Q: The target is a Brix domain-containing protein from flatworms (Platyhelminthes): MKRQALRLHRHLDWDGAGGEDADPDLEQSSQDDEYRWAGVEDPKLVLTTSRDPSSKLKQFAKELRFLFPNCQRVNRGNYQTADLVKACKANAVTDLLLVSETRGVPDGLIVSHLPFGPTAFFSLHNVLMRHDMPGVGHQPQELPQLVMHGFGSKLAQRLASILKHLFPVPKPDSRRVCSFTIVQHDYVSFRQYSYKTVSGQPELTEHGPRMELQLYRIVQGPLDEVDTAETEFVARPYMNTAKKRRLMAAAEEAAA

The starting design is a 64-residue minibinder: MDADLLMDVAWIKYRQAKAAGDDDLVSTLVKEMRALLAKHYPEYSDFEDEEEFREFIEELFSGR

The predicted pose of the binder on its target:
């Protein structure tokens, strides 16, 4: 009775806003965490920016680079996207990340899995850089434990897979935590913490940055083929035509 | 701080430590999860021994 009552209570507390979205194939999800990382090559990332980045976008890219354990930041300069993708493929880069901005506000992220895709397009919201957060301490350097909450739908599972592949498998004693929490079907809240025990009690300390990612497009190809690649997903109902055009144009300009 | 997030982190670490055969880390994480439960859910924390607690936590997180 006590165990069943706690199980019901915990389910309500954990999933309170959206109800139970747990993956119906929980054995498969558990196997994905254990077997995928045992048999899969560690991620190797390249991060770059849109052209002519502001000082704020440069600072954001520097902070974002340190979130990913095996990430090299590359100045965009005059590189053509096709040449950058080709160079990444030749160097066994698993994912190319591209950040973009509107008037000094970071508002776009492209994650392109290589060599064959997918490429996911996010708008960024509520970005709060560690530079602007008081008391965040040093950036944790350990490989992070990933906590993904609310990723029950098929689209959410696809999104979780895209995000998980950006991180290598941590050791069990890692104190670094990265949390991705679904707020809506395509809207993800990101936070970073350290986990430590103080006087016998586990506690989390937030290190930033904070950001919300809103998925708006997935194509089945790498970034240099997005014009011809098959569209897997496009967000339509909650984006006015002018804003969608600006996001698509900004992504095309950043990718050009 | 969300107590459920802390429990999820401790559970993920426990599962990985158990798979790796790191018995010392497993024991530490059991103590940490018991401390979290005692602090945040005291009405559900009355266990006779560590084995009863481990059975409970394995059932609570079954399939995760």

Where does it sit?

A: The binder's first two helices lie against target strands carrying Q145, V147 and Y195, the stretch around P202 and the loop around P172. Its third helix and the preceding loop meet the target's N-terminal helix. All structures and binding effects here are a model's predictions, not measurements.

Q: Round one makes Q16→H in helix 1 and L36→I in helix 2. Q16 hydrogen-bonds to target Q145 and rests on P172, while L36 lies against target P202. What is the expected affinity change?

A: An increase, so both swaps enter the running best. The new residues keep the same partners, but the binder shifts, bringing its A10 against target Y195. A snugger fit may be the reason, though neither swap can be credited alone.

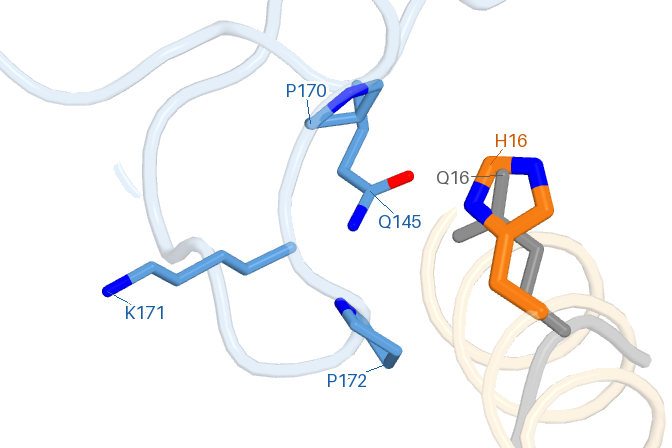
Q16→H beside target Q145 and P172, with the old side chain gray, the new one orange and target residues blue. Only one of the repeated predictions is pictured each time, with dashes for its possible hydrogen bonds; the text follows the consensus of the predictions, so the two can differ.

Q: Binder K13, in helix 1, lies against target Q145 and Y195 and hydrogen-bonds to the backbone of P172 and S174. Binder L25, in helix 2, covers target P172 and D173. Do K13→T and L25→F improve binding?

A: No, predicted binding is far worse, and the model cannot place the binder reliably. Threonine is probably too short to reach the backbone that lysine holds, though the bulkier F25 may contribute.

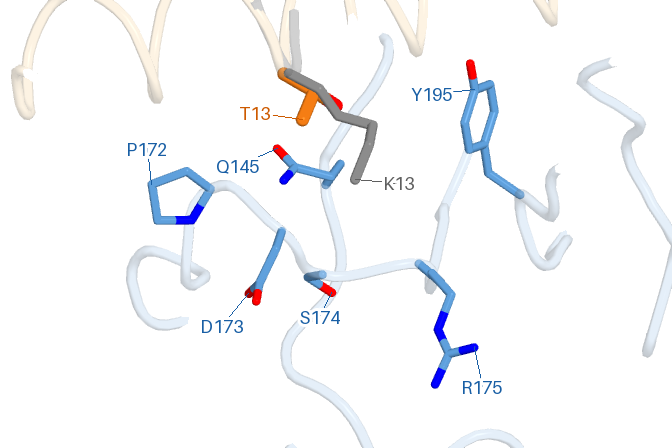
K13→T, laid onto the earlier pose, near target Q145, P172, S174 and Y195.

Q: L5 in helix 1 nestles against target V147, Y193 and L204, and L60 in helix 3 meets target L6. Could L5→M with L60→R give a tighter hold?

A: No, a much looser hold is predicted, with no dependable placement. Methionine may fit the hydrophobic patch poorly, or arginine may be repelled by the target's positively charged N-terminal helix.

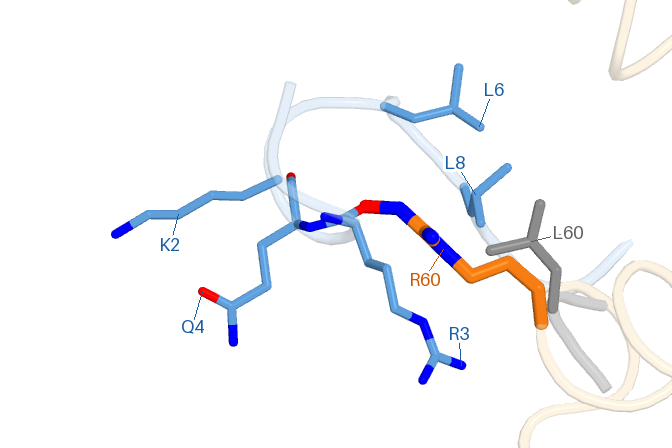
L60→R near target K2, R3 and L6.

Q: Next come A19→K in helix 1 and F56→M in helix 3. Neither old residue has a lasting target contact in the running best. How is affinity expected to change?

A: It rises sharply, and both swaps are kept. The binder shifts, yet K19 only grazes target E20 and M56 has no steady partner, so the contacts don't explain a gain this large.

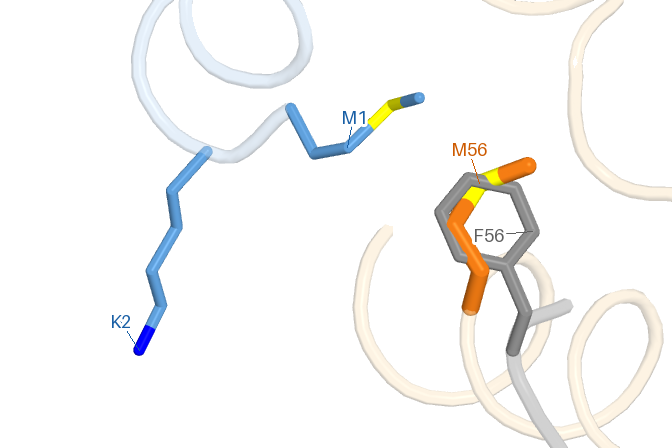
F56→M with target M1 and K2.

Q: M7 in helix 1 brushes target L12. The binder's loop residue Y44 lies against target Q4, A5 and L8, hydrogen-bonding to the backbone of the first two. Do M7→V and Y44→I make it bind better?

A: No, it is predicted to bind worse. V7 has no regular contact, and I44 keeps only target A5. Isoleucine lacks tyrosine's ring and hydroxyl, which plausibly costs some grip on the target helix.

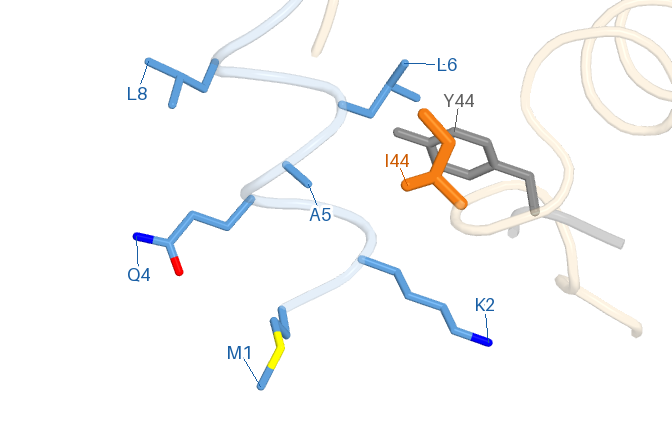
Y44→I beside target Q4, A5 and L8.

Q: Binder H16 hydrogen-bonds to target Q145 and rests on P172, while D46 in the binder's loop skims target M1. Could H16→Y and D46→M tighten the hold?

A: No, the modelled hold loosens. Y16 lies on target P170 and P172 but gives up the bond to Q145, and M46 finds no stable partner. Tyrosine may be too long to make the bond that glutamine and histidine both manage.

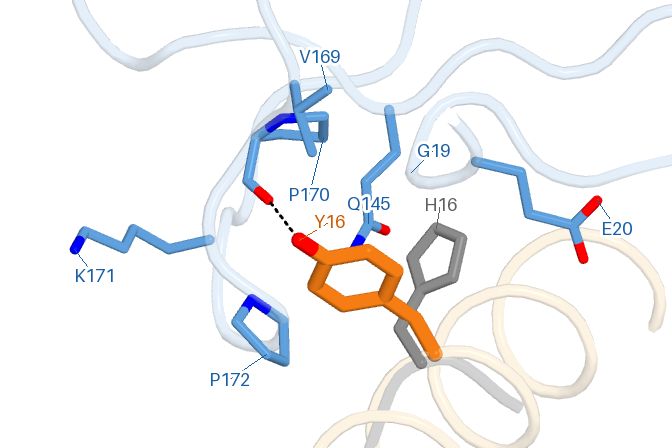
H16→Y near target Q145, P170 and P172.

Q: A10 in helix 1 sits against target Y195. E32 in helix 2 hydrogen-bonds to target Y195 and T197 and leans on Y195 and P202. What should A10→I with E32→W do to affinity?

A: A large decrease is predicted, and no trustworthy pose emerges. Both swaps add bulk beside target Y195, so crowding is a likely cause, along with losing the carboxylate that accepts those hydrogen bonds.

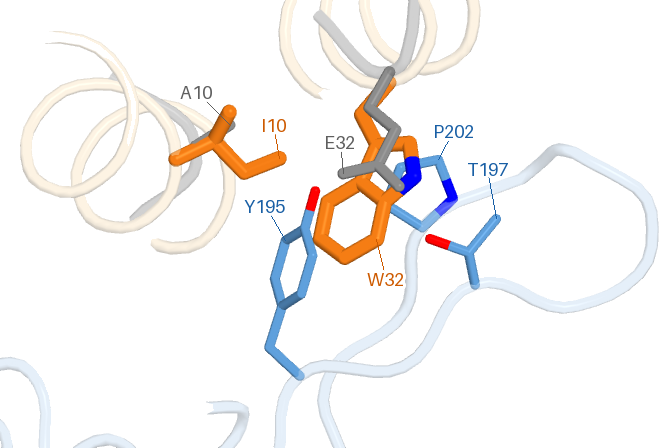
E32→W and A10→I, laid onto the earlier pose, near target Y195, T197 and P202.

Q: In the binder's loop, E43 touches target Q4, and Y44 holds target Q4, A5 and L8. Do E43→R and Y44→R help binding?

A: No, computed binding goes down. R43 has no settled contact, and R44 moves to target K2, bonding to its backbone. Losing tyrosine's packing may hurt, as may adding positive charge near an already basic segment.

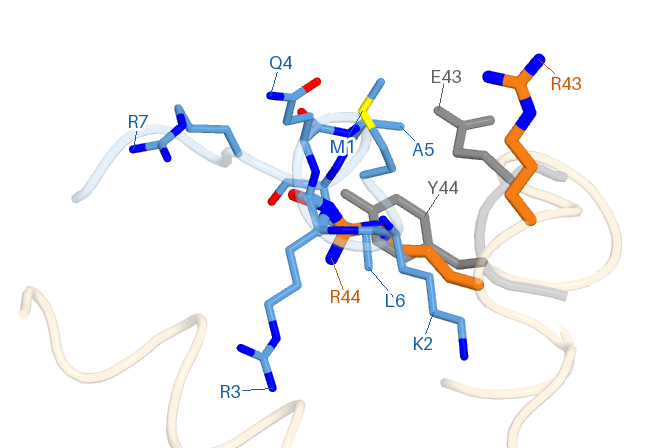
Y44→R and E43→R near target K2, Q4 and A5.

Q: I12 in helix 1 rests on target V147, and binder E32 bonds to target Y195 and T197. Could I12→V with E32→D give a firmer hold?

A: Yes, a firmer hold is predicted, and this becomes the running best. V12 still meets target V147, and D32 keeps both hydrogen bonds. As the binder shifts, its K13 trades a bond to target P172 for one to Q145, and its V9 reaches target L204. Shorter side chains with the same chemistry may let the helices seat better.

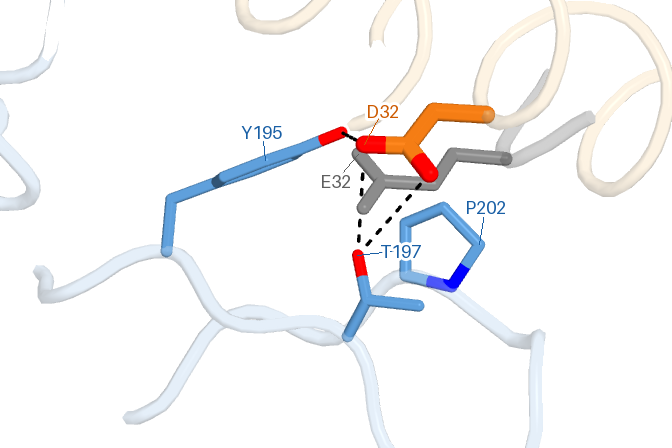
E32→D beside target Y195, T197 and P202.

Q: R15 in helix 1 has no steady partner, and binder M56 now grazes target L6. What is the expected affinity change for R15→K with M56→F?

A: A decrease, even though K15 forms a salt bridge with target D21 and F56 settles on target A5 and L8. Those added contacts don't explain the loss. Methionine at 56 is on the better side of both comparisons with phenylalanine, but always alongside another swap.

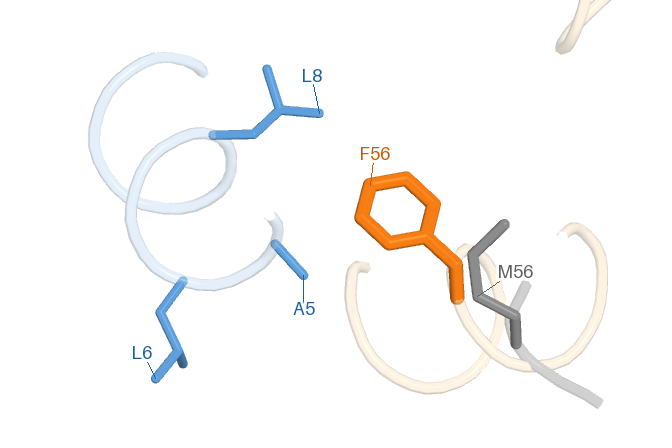
M56→F near target A5, L6 and L8.

Q: D8 in helix 1 lies against target H149, and binder D46 now forms a salt bridge with target K2. Do D8→N and D46→S improve binding?

A: No, predicted binding stays about the same, so the running best stands. N8 lightly brushes target L12, W14, V147 and H149, and S46 loses the bridge. Neither negative charge seems essential.

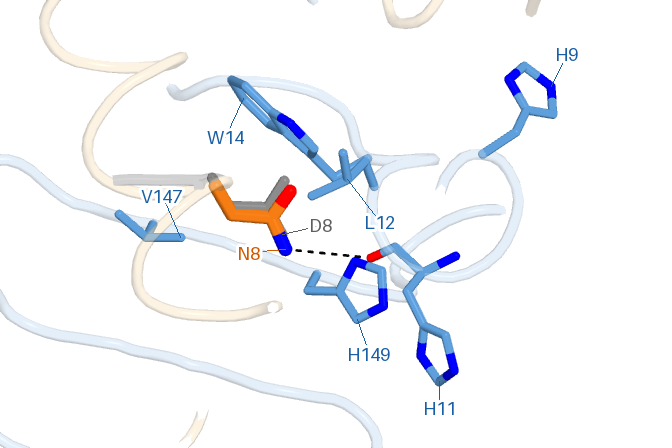
D8→N among target L12, W14, V147 and H149.

Q: In helix 2, A35 skims target G200, Q201 and P202, and K39 just reaches target Q201. Could A35→H and K39→N strengthen the hold?

A: No, it is expected to weaken. H35 hydrogen-bonds to the backbone of target G200, and N39 to target Q201, but the binder shifts. Its K13 trades target Q145 for P172 as a bonding partner, and its H16 leaves target P170. The new bonds may not repay that rearrangement.

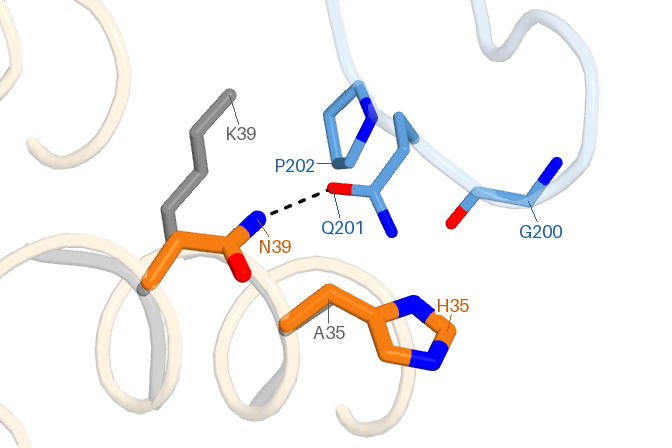
A35→H and K39→N beside target G200, Q201 and P202.

Q: Binder K13 bonds to target Q145 and the S174 backbone and lies along Y195, while binder K39 brushes target Q201. How should K13→Q with K39→D affect affinity?

A: A steep fall is predicted, with a different pose. Q13 bonds to target H149 and S179 instead, and D39 grazes target R10. That suggests the long, charged lysine at 13 helps locate the binder, though D39 could also play a part.

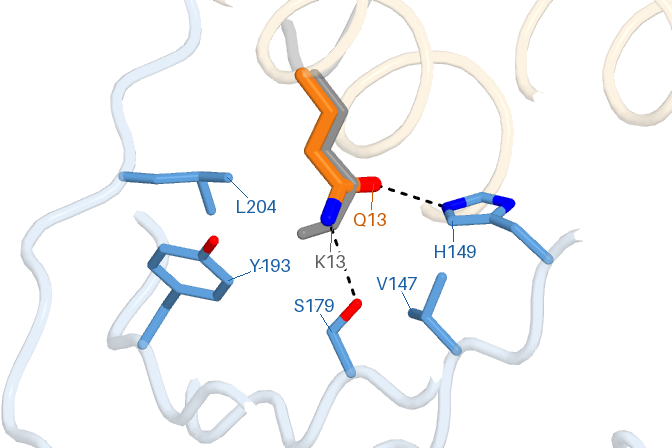
K13→Q, with the old binder laid onto the new pose, near target H149 and S179.

Q: D4 in helix 1 touches target L12, and E59 in helix 3 forms a salt bridge with target R3. Do D4→E and E59→D make it bind better?

A: No, modelled binding is about level, and neither swap is kept. E4 meets target R7 and D59 loses the bridge, while binder K19 gains one with target D15. These changes may cancel out.

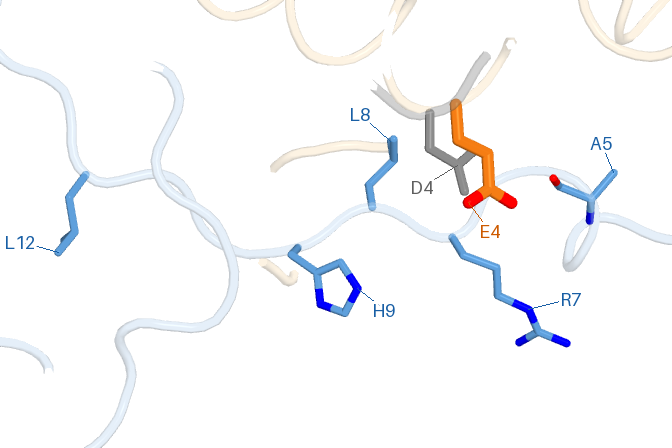
D4→E near target R7 and L12.

Q: Binder L25 covers target P172 and D173, and binder Y44 now rests on target A5 and L6. Could L25→F with Y44→W tighten the hold?

A: No, the predicted hold is far looser. F25 keeps the same partners, W44 retains only target A5, and binder A20 comes off target P172. The larger side chains may fit poorly, but these modest changes don't fully explain the drop.

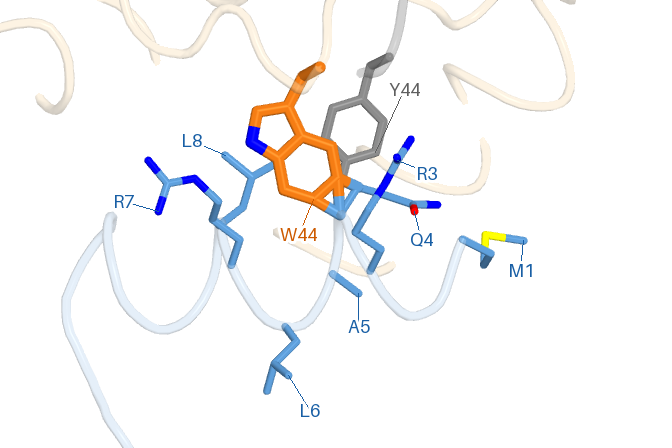
Y44→W beside target A5 and L6.

Q: In helix 3, L60 leans on target L6 and F61 skims target H9. What affinity change is expected from L60→V and F61→A?

A: None to speak of, and the running best stays. Neither smaller residue keeps a steady contact, while binder D8 gains a hydrogen bond to target H11. This end of helix 3 probably contributes little, or the new bond compensates.

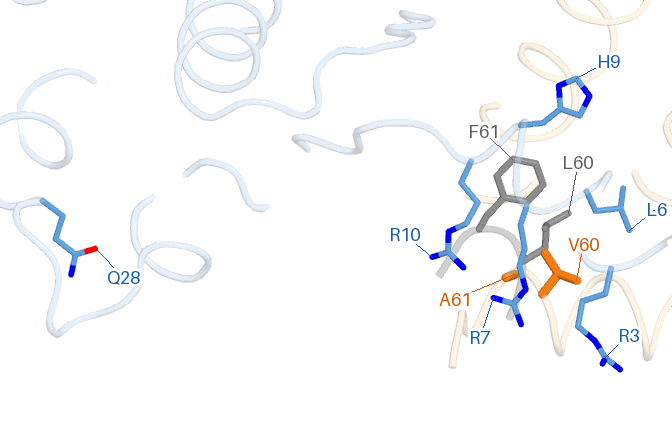
L60→V and F61→A near target L6 and H9.

Q: Binder K13 engages target Q145, S174 and Y195, and L29 in helix 2 lightly touches target Y195. Do K13→Q and L29→E improve binding?

A: No, predicted binding is much worse, and the binder's position is uncertain. Losing lysine's reach and charge is again a plausible cause, and glutamate may put an unwelcome charge beside the target's aromatic ring.

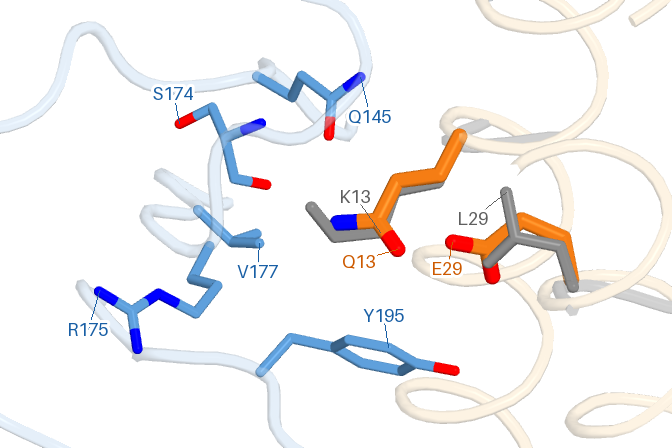
K13→Q and L29→E, laid onto the earlier pose, near target Q145, S174 and Y195.

Q: Which design comes out best overall?

A: The one carrying I12→V, Q16→H, A19→K, E32→D, L36→I and F56→M. It is predicted to bind far better than the start, with a confidently modelled interface: MDADLLMDVAWVKYRHAKKAGDDDLVSTLVKDMRAILAKHYPEYSDFEDEEEFREMIEELFSGR

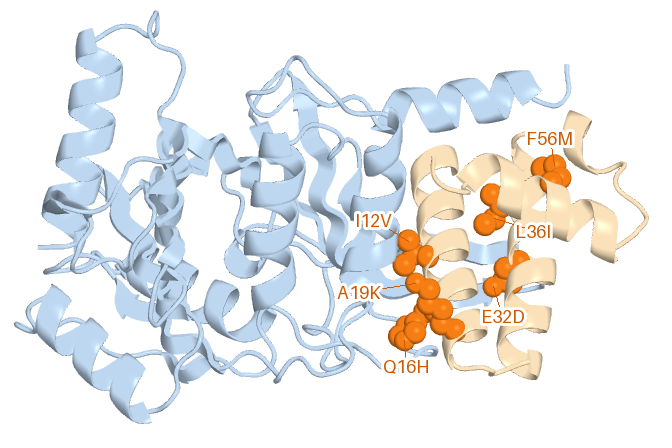
The final complex, with the target pale blue, the binder pale orange and side chains that differ from the start as orange spheres.

Q: So what does this target want from a binder?

A: The predictions favor aliphatic side chains at binder positions 5, 6, 9, 12 and 36, covering target V147, V177, Y193, Y195, P202 and L204. Around these they favor well-placed polar groups: lysine at 13 for target Q145 and S174, histidine at 16 for target Q145, and a short acid at 32 for target Y195 and T197. Leucine at 25 suits the target's P172 loop, and tyrosine at 44 its N-terminal helix. Binder K19 and M56 are favored together, for unclear reasons.

Because the swaps come in pairs, individual blame is tentative. Still, the predictions argue against replacing binder K13 or Y44, adding bulk or a new charge beside target Y195, and pointing arginines at the target's basic N-terminus.